# Editing a nanobody against a Peribacillus thioredoxin family protein

The target is a thioredoxin family protein from Peribacillus.

Target sequence: MSIHSFSLEQLQQNILDNEIYGIYIYTPICGTCQVASKMLTVVESMLHELKVERIDLNFLPDLANHYKIESVPCFLLFENGTLKERIYAFQSVPDLYTKLNR

Starting nanobody and first template, numbered sequentially along the chain: QVQLQESGGGLVQAGGSLRLSCAASERFFKHSAMGWFRQAPGREREFLAQIISDDDKAYYAESVKDRTTISRDNAKNTVYLEMNNLNADDTGIYFCAAFVESPGDPPRVAWYWGQGTQVTVSS

Folding the sequences together gives this model.
Amino acid sequence: MSIHSFSLEQLQQNILDNEIYGIYIYTPICGTCQVASKMLTVVESMLHELKVERIDLNFLPDLANHYKIESVPCFLLFENGTLKERIYAFQSVPDLYTKLNR
Amino acid sequence: QVQLQESGGGLVQAGGSLRLSCAASERFFKHSAMGWFRQAPGREREFLAQIISDDDKAYYAESVKDRTTISRDNAKNTVYLEMNNLNADDTGIYFCAAFVESPGDPPRVAWYWGQGTQVTVSS
């Protein structure tokens, strides 16, 4: 079993169980998703309270409808169970850090 | 605007096979994938198989890979799903999907769904 076999229900529980929680959504054919993921990894190393789950949309397609995701790459930031940031543009590490620093 | 139309659903006996077709309104040469998903009653939509337009490489969900084949006919702009040895757990709505990289700054991947076709496996 791999990490990208999460159910929507499990993911929603994780959002509630963590004060700060991130979801990074990608697909395998997405060329820019690799670069965005690398930027996110750098930001994760600087924001130790942030927990991030990386989701291949193929294995959880209903996530897109549930959170109104229109394209990938996409990052969703939750604080105390509430969606606070929706990011489609991964411009730079400093820009991403500023958006995610809670 | 991409339109997808599934066909080939219906009633199938347990142990039988299905062959579904998905016709796309546009031809995809690069940076796209077409695939099949299904949704059983009361369950989330589940990935089955995907074929990449660039090289026709196919990917399968582990749970069905031993009895499932995805293929493409470029002349007809159509993707097929064959699945053998069906059982009651295979009952559901089968959806075709396309994932297409669109131009942008930066480029992003969007998706399109078909309407779905019902497959019912009788015991």
């Amino acid at each position: 079993m791999s990490i990208h076999s999460f159910s929507l229900e499990q993911l929603q529980q994780n959002i509630l169980d963590n004060e700060i929680y991130g979801i990074y959504i990608y697909t395998p054919i997405c060329g820019t998703c690799q670069v965005a993921s690398k930027m996110l990894t750098v930001v994760e190393s600087m924001l130790h309270e942030l927990k991030v789950e990386r989701i291949d949309l193929n294995f959880l397609p209903d996530l897109a409808n549930h959170y109104k995701i229109e394209s990938v790459p996409c990052f969703l930031l939750f604080e105390n169970g509430t969606l606070k940031e929706r990011i489609y543009a991964f411009q730079s590490v400093p820009d991403l850090y500023t958006k995610l620093n809670r | 605007q991409v339109q997808l139309q599934e066909s080939g659903g219906g009633l199938v006996q347990a142990g039988g096979s299905l062959r579904l077709s998905c016709a796309a309104s546009e031809r995809f040469f690069k940076h796209s994938a077409m695939g099949w998903f299904r949704q059983a009653p009361g369950r989330e939509r589940e990935f089955l198989a995907q074929i990449i337009s660039d090289d026709d490489k196919a990917y399968y969900a582990e749970s069905v890979k031993d009895r499932t084949t995805i293929s493409r006919d470029n002349a007809k702009n159509t993707v097929y799903l064959e699945m053998n040895n069906l059982n009651a757990d295979d009952t559901g709505i089968y959806f075709c999907a396309a994932f297409v990289e669109s131009p942008g700054d930066p480029p992003r991947v969007a998706w399109y769904w078909g309407q779905g076709t019902q497959v019912t496996v009788s015991s």

All structures and binding changes here are computed predictions, not experimental observations.

## Design 1: Phe99 to Leu, Arg108 to Lys, Val109 to Thr

In the binder's CDR3, Phe99 rests against target Thr27, while Arg108 hydrogen-bonds to target Ser71 and touches Tyr88. Binder Val109 contacts the target's Ile29, Cys30 and Val72, pairing backbones with Val72. What would you expect these edits to do?

Result: They probably weaken binding greatly, and no reliable pose emerges. Thr may be too polar for these nonpolar neighbours, but the edits cannot be separated.

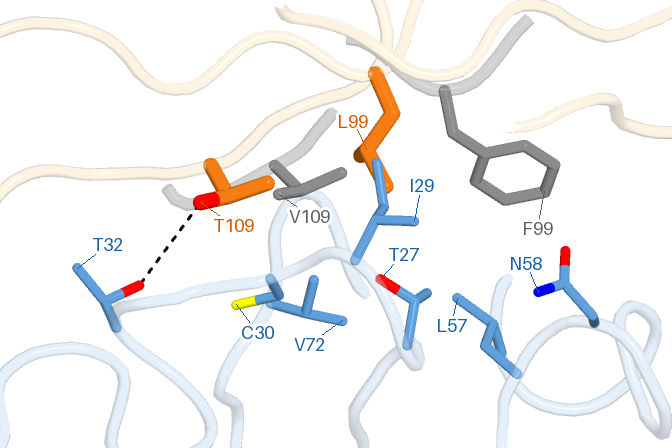
Val109 to Thr and Phe99 to Leu (old side chains gray, new orange) near target Thr27, Ile29 and Val72 (blue). Here and below, any dashes link polar atoms that lie close in one sampled model; the text counts only contacts that most of the models share.

## Design 2: Ser32 to Gly, Phe99 to Tyr, Val109 to Arg

Binder Ser32, in CDR1, only grazes target Ile29. Phe99 meets target Thr27, and Val109 lies against target Ile29, Cys30 and Val72. Can we make these edits without losing binding?

Result: No, binding likely drops sharply, with no convincing placement. A long, charged Arg in Val109's nonpolar niche is one unproven suspect.

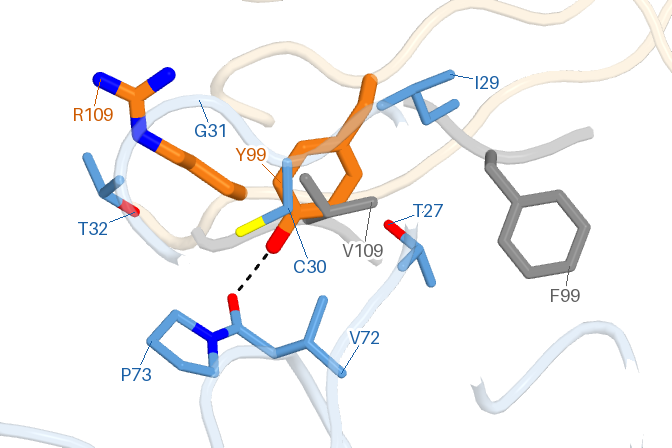
Val109 to Arg and Phe99 to Tyr near target Thr27, Cys30 and Val72.

## Design 3: Pro107 to Ser, Arg108 to Trp

In CDR3, binder Pro107 touches target Thr32 and hydrogen-bonds to it through the binder's backbone. Arg108 lies along target Ser71 and Tyr88. How is binding affected?

Result: Very negatively, the model predicts, and the pose is uncertain. Either losing proline's rigidity or adding tryptophan's bulk could disturb the loop.

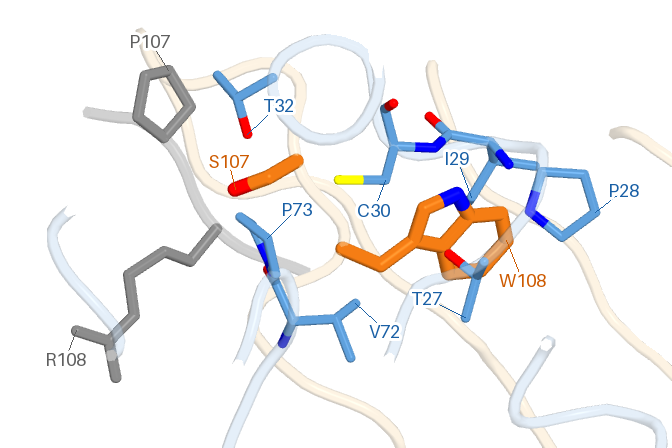
Arg108 to Trp and Pro107 to Ser, overlaid on the template's pose, near target Thr32 and Val72.

## Design 4: Phe99 to Gln, Pro107 to Asp

Binder Phe99 and Pro107 press their rings against target Thr27 and Thr32, respectively. What should these polar replacements do?

Result: They probably weaken binding severely. No dependable complex is predicted, perhaps because polar groups pay a price for leaving water that the rings do not.

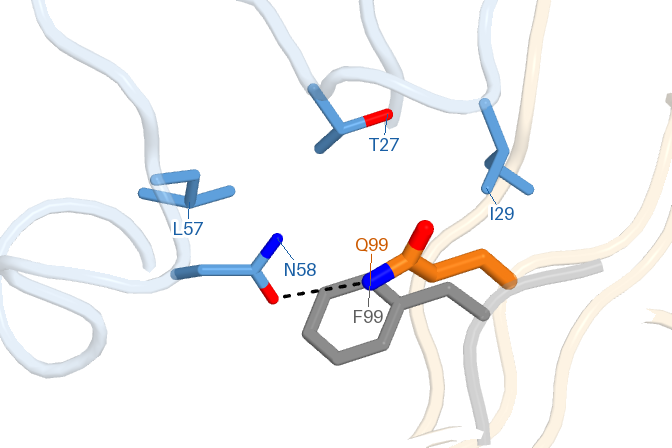
Phe99 to Gln near target Thr27, Ile29 and Asn58.

## Design 5: Ala33 to Asn

Binder Ala33, in CDR1, sets its methyl group against target Ile29. Is this edit safe for binding?

Result: No, binding likely drops. Asn33 only brushes Ile29. Binder Gln50 and Tyr59 gain contact with Ile29, and Asp105's backbone bonds to target Gln91, but Val109 leaves Ile29 and Arg45 loses its salt bridge to target Asp62. The larger amide seems to fit poorly among its present neighbours.

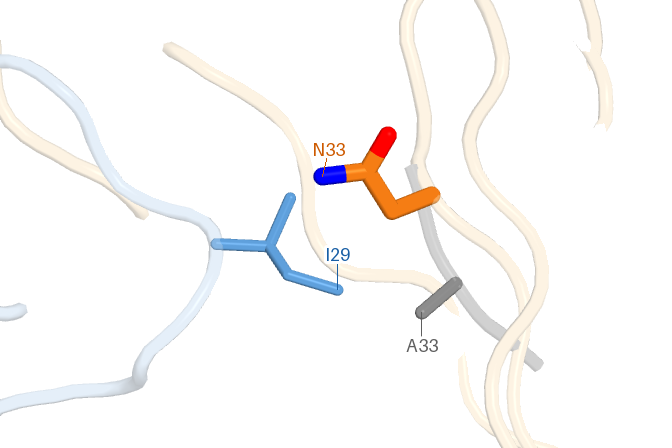
Ala33 to Asn beside target Ile29.

## Design 6: Gln50 to Ser, Phe99 to Lys

Binder Gln50, in CDR2, hydrogen-bonds to target Asn58, while Phe99 covers target Thr27. How does binding respond?

Result: Predicted binding falls steeply, without a trustworthy pose. Ser may be too short to reach Asn58, and Lys may bury an unpaired charge.

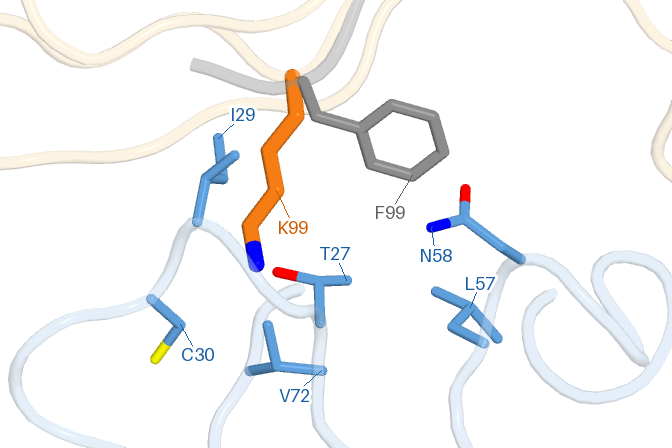
Phe99 to Lys, overlaid on the template's pose, near target Thr27 and Asn58.

## Design 7: Glu101 to Asn, Arg108 to Ser

Binder Glu101, in CDR3, skims target Ile29, Cys30 and Gly31. Arg108 reaches target Ser71 and Tyr88. What would you expect from shortening both?

Result: Probably much weaker binding, with the binder's position unresolved. Ser lacks Arg's reach, which may matter, although the other edit could contribute.

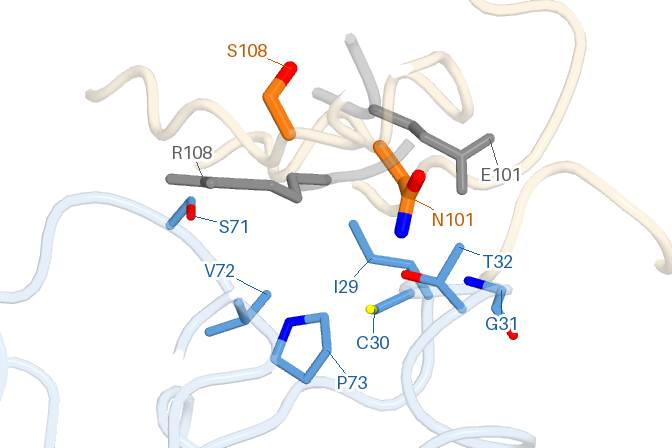
Arg108 to Ser and Glu101 to Asn near target Cys30, Gly31 and Ser71.

## Design 8: Pro107 to Ala

Binder Pro107 meets target Thr32 through both packing and a backbone hydrogen bond. Can we substitute Ala and keep binding?

Result: No, a large loss is predicted, and no pose is credible. Ala retains the backbone carbonyl, so the ring itself probably matters, for packing or for shaping CDR3.

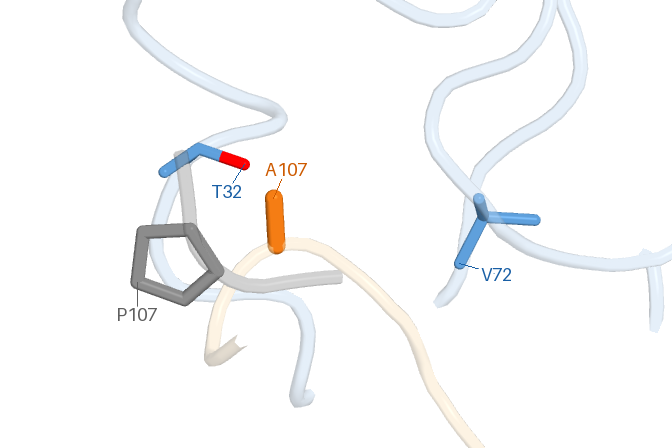
Pro107 to Ala near target Thr32 and Val72.

## Design 9: Glu101 to Met, Val109 to Met

Binder Glu101 lightly touches target Ile29 through Gly31, while Val109 pairs backbones with target Val72. How is binding affected?

Result: Very negatively in the prediction, which settles on no clear pose. Unbranched Met may support the backbone pairing less well than Val, though neither edit is isolated.

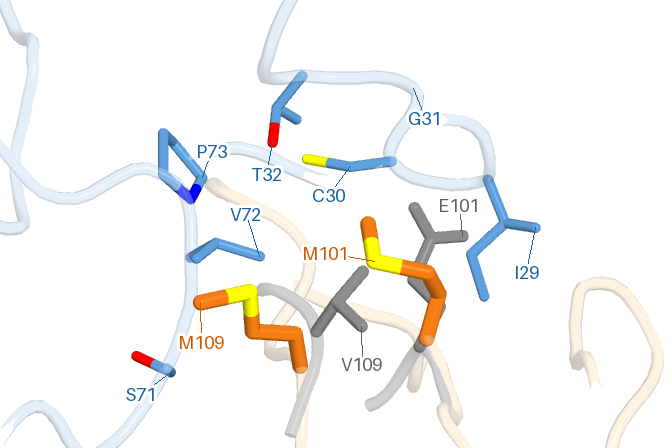
Val109 to Met and Glu101 to Met, overlaid on the template's pose, near target Cys30, Gly31 and Val72.

## Design 10: Pro107 to Tyr

Binder Pro107 sits against target Thr32. What might a larger, aromatic ring do there?

Result: It probably weakens binding drastically, leaving no reliable pose. With both small Ala and large Tyr faring badly, proline's backbone constraint looks more important than size.

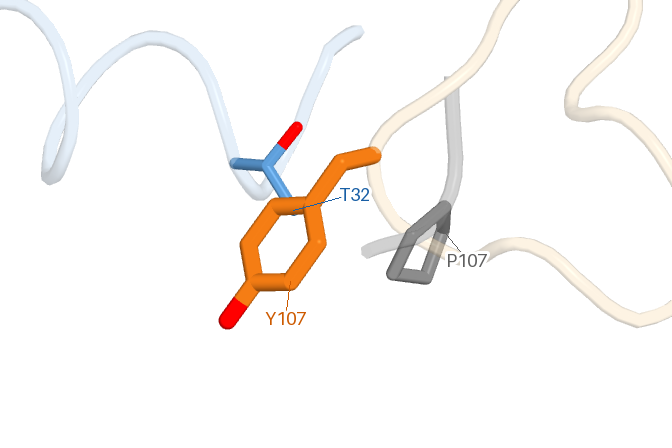
Pro107 to Tyr, overlaid on the template's pose, beside target Thr32.

## Design 11: Tyr59 to Ile

Binder Tyr59, in CDR2, has no lasting contact with the target. Can we change it without losing binding?

Result: Yes, binding should improve, and this design becomes the template. Ile59 makes no lasting contact either, so its contacts do not explain the gain.

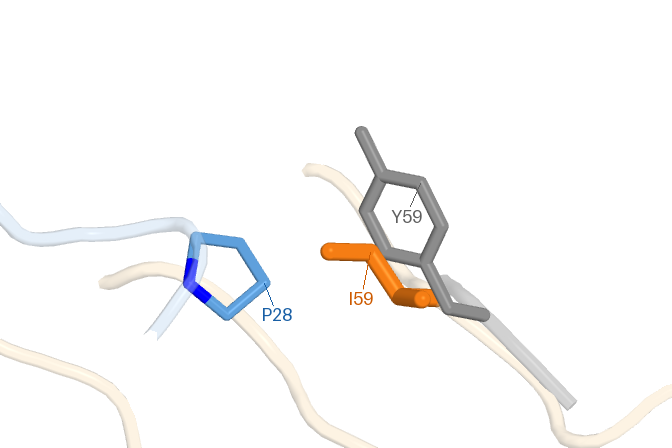
Tyr59 to Ile near target Pro28.

## Design 12: Ala33 to Asn, Val109 to Ile

Binder Ala33 and Val109 both touch target Ile29, and Val109 also meets target Cys30 and Val72. How does binding respond?

Result: Negatively, the model predicts. Ile109 keeps Cys30 and the Val72 backbone pairing but leaves Ile29, which Asn33 only grazes. Binder Phe99 also leaves Ile29, Pro107 stops packing against target Thr32, and Glu101 loses a hydrogen bond this template makes to target Gly31. The grip on this target loop appears to loosen.

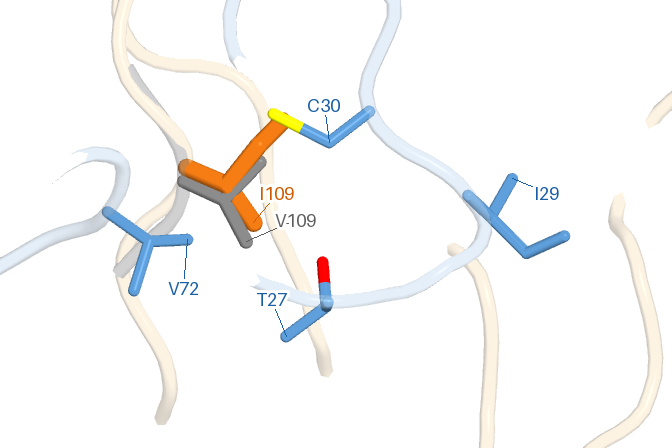
Val109 to Ile near target Ile29, Cys30 and Val72.

## Design 13: Ala33 to Asn

Binder Ala33 still rests on target Ile29, now in a template carrying Ile59. What would you expect from Asn this time?

Result: It probably weakens binding. Asn33 again hardly reaches Ile29. Binder Ile59, Asp105 and Pro106 gain contacts with target Ile29, Gln91 and Ala89, respectively. However, Phe99 and Val109 leave Ile29, and Glu101's bond to target Gly31 disappears. The amide apparently disturbs packing without finding a partner.

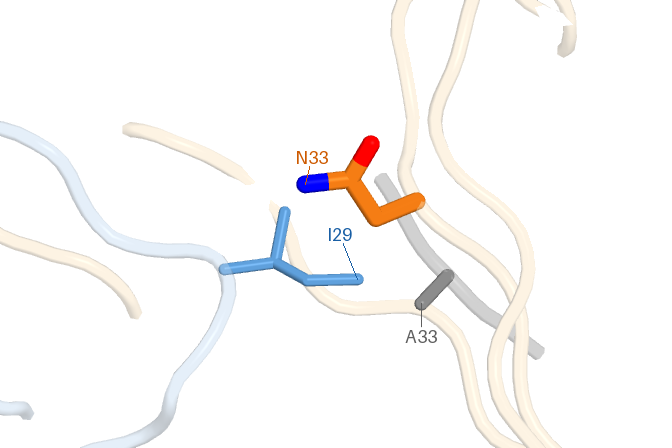
Ala33 to Asn beside target Ile29.

## Design 14: Ala33 to Asn, Ile52 to Ser

Binder Ala33 and Ile52, the latter in CDR2, both lean on target Ile29. Can we make both polar without losing binding?

Result: Yes, binding should improve, making this the new template. Asn33 now packs against Ile29 and hydrogen-bonds to its backbone, while Ser52 maintains contact. Binder Ile59, Asp105 and Pro106 engage target Pro28, Gln91 and Ala89, respectively. Binder Arg45 and Glu101 lose hydrogen bonds to target Asp62 and Gly31, and Phe99 leaves Ile29.

Only Ser52 distinguishes this from Design 13, so the smaller residue plausibly gives Asn33 room to bond. Ser52 alone is untested.

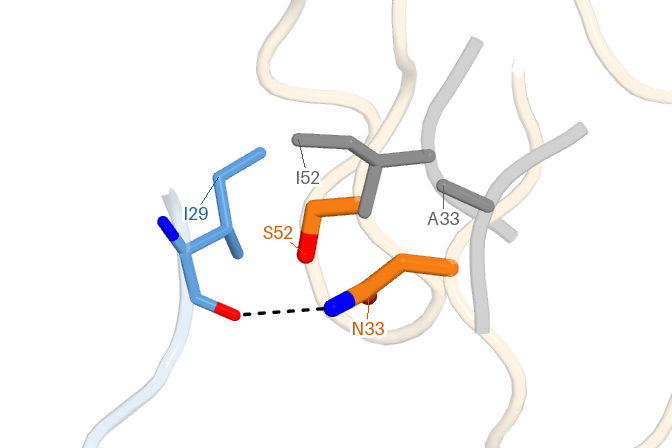
Ala33 to Asn and Ile52 to Ser around target Ile29.

## Design 15: His31 to Arg, Phe99 to Tyr, Val109 to Ile

Binder His31, in CDR1, makes no persistent target contact. Phe99 touches target Thr27, and Val109 packs and pairs backbones with target Val72. How is binding affected?

Result: Positively, the model predicts, and all three edits enter the template. Tyr99 keeps Thr27 while touching and hydrogen-bonding to target Asn58. Ile109 preserves the Val72 contacts, Arg31 finds no steady partner, and binder Gln50 gains a bond to target Pro28's backbone. Tyrosine's hydroxyl is an appealing explanation, but no edit can be credited individually.

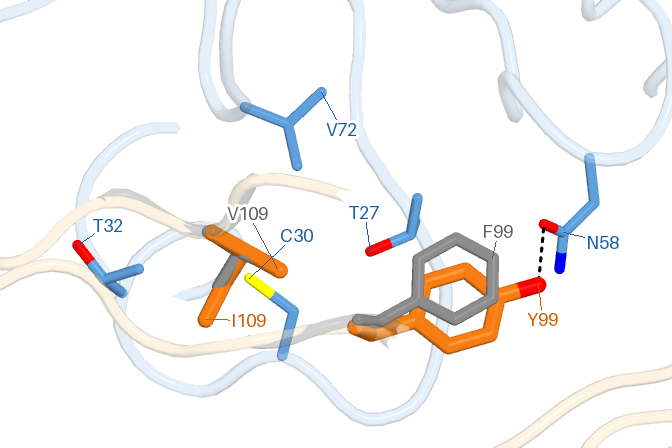
Val109 to Ile and Phe99 to Tyr near target Thr27, Asn58 and Val72.

## Design 16: Tyr99 to Thr, Asp105 to Glu, Arg108 to Trp

Binder Tyr99 spans target Thr27 and Asn58, Asp105's backbone bonds to target Gln91, and Arg108 lies against target Ser71 and Tyr88. What should these edits do?

Result: They probably weaken binding greatly, with no dependable pose. Thr may be too short to replace Tyr, and Trp108 also appears in the much weaker prediction for Design 3, but blame remains uncertain.

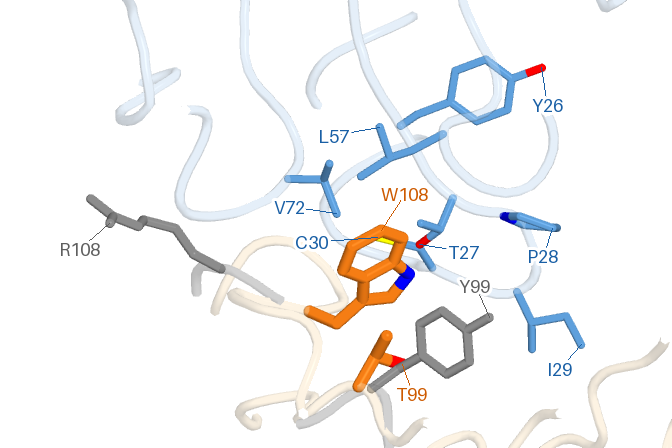
Arg108 to Trp and Tyr99 to Thr, overlaid on the template's pose, near target Thr27, Ile29 and Val72.

## Design 17: Ala110 to Asp

Binder Ala110, in CDR3, just brushes target Glu70 and Ser71. Can we make this edit without losing binding?

Result: No, binding likely drops sharply, and no convincing complex emerges. Asp may be repelled by Glu70 or crowd the neighbouring backbone pairing.

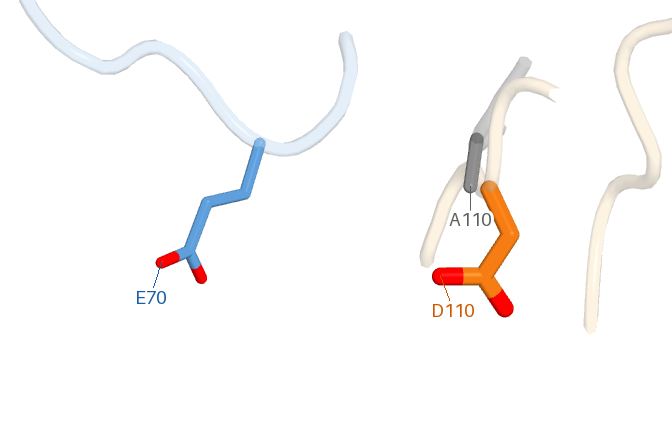
Ala110 to Asp, overlaid on the template's pose, beside target Glu70.

## What the target wants

Design 15 is the best overall, with a confidently modelled interface and far better predicted binding than the start. It carries His31 to Arg, Ala33 to Asn, Ile52 to Ser, Tyr59 to Ile, Phe99 to Tyr and Val109 to Ile.

Final sequence: QVQLQESGGGLVQAGGSLRLSCAASERFFKRSNMGWFRQAPGREREFLAQISSDDDKAIYAESVKDRTTISRDNAKNTVYLEMNNLNADDTGIYFCAAYVESPGDPPRIAWYWGQGTQVTVSS

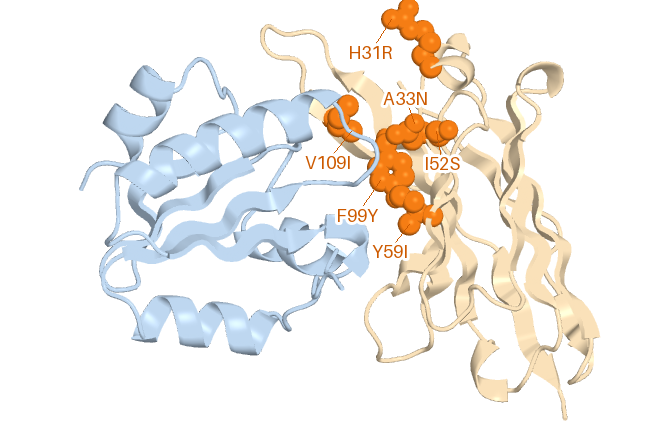
The final complex, with the target pale blue, the binder pale orange and side chains that differ from the start as orange spheres.

The predictions favor a CDR3 with Pro107 against target Thr32, Arg108 along target Ser71 and Tyr88, and a branched, nonpolar Val or Ile at 109 pairing backbones with target Val72. Binder position 99 appears to need an aromatic ring, with Tyr reaching target Asn58.

Around target Pro28 and Ile29, they favor binder Asn33 together with small Ser52, alongside nonpolar Ile59 and hydrogen-bonding Gln50. Binder Trp111 covers target Leu57, Ala64 and Ile69 through Val72, while framework Phe37 and Phe47 meet target Asn58. These aromatics look important, though none is tested.

The predictions argue against replacing binder Pro107, placing Asp at 110 near target Glu70, or introducing Asn33 while Ile52 remains. Nonaromatic residues at 99, substitutes for Arg108, and Thr, Arg or Met at 109 also look unfavorable, but that evidence comes only from combined edits.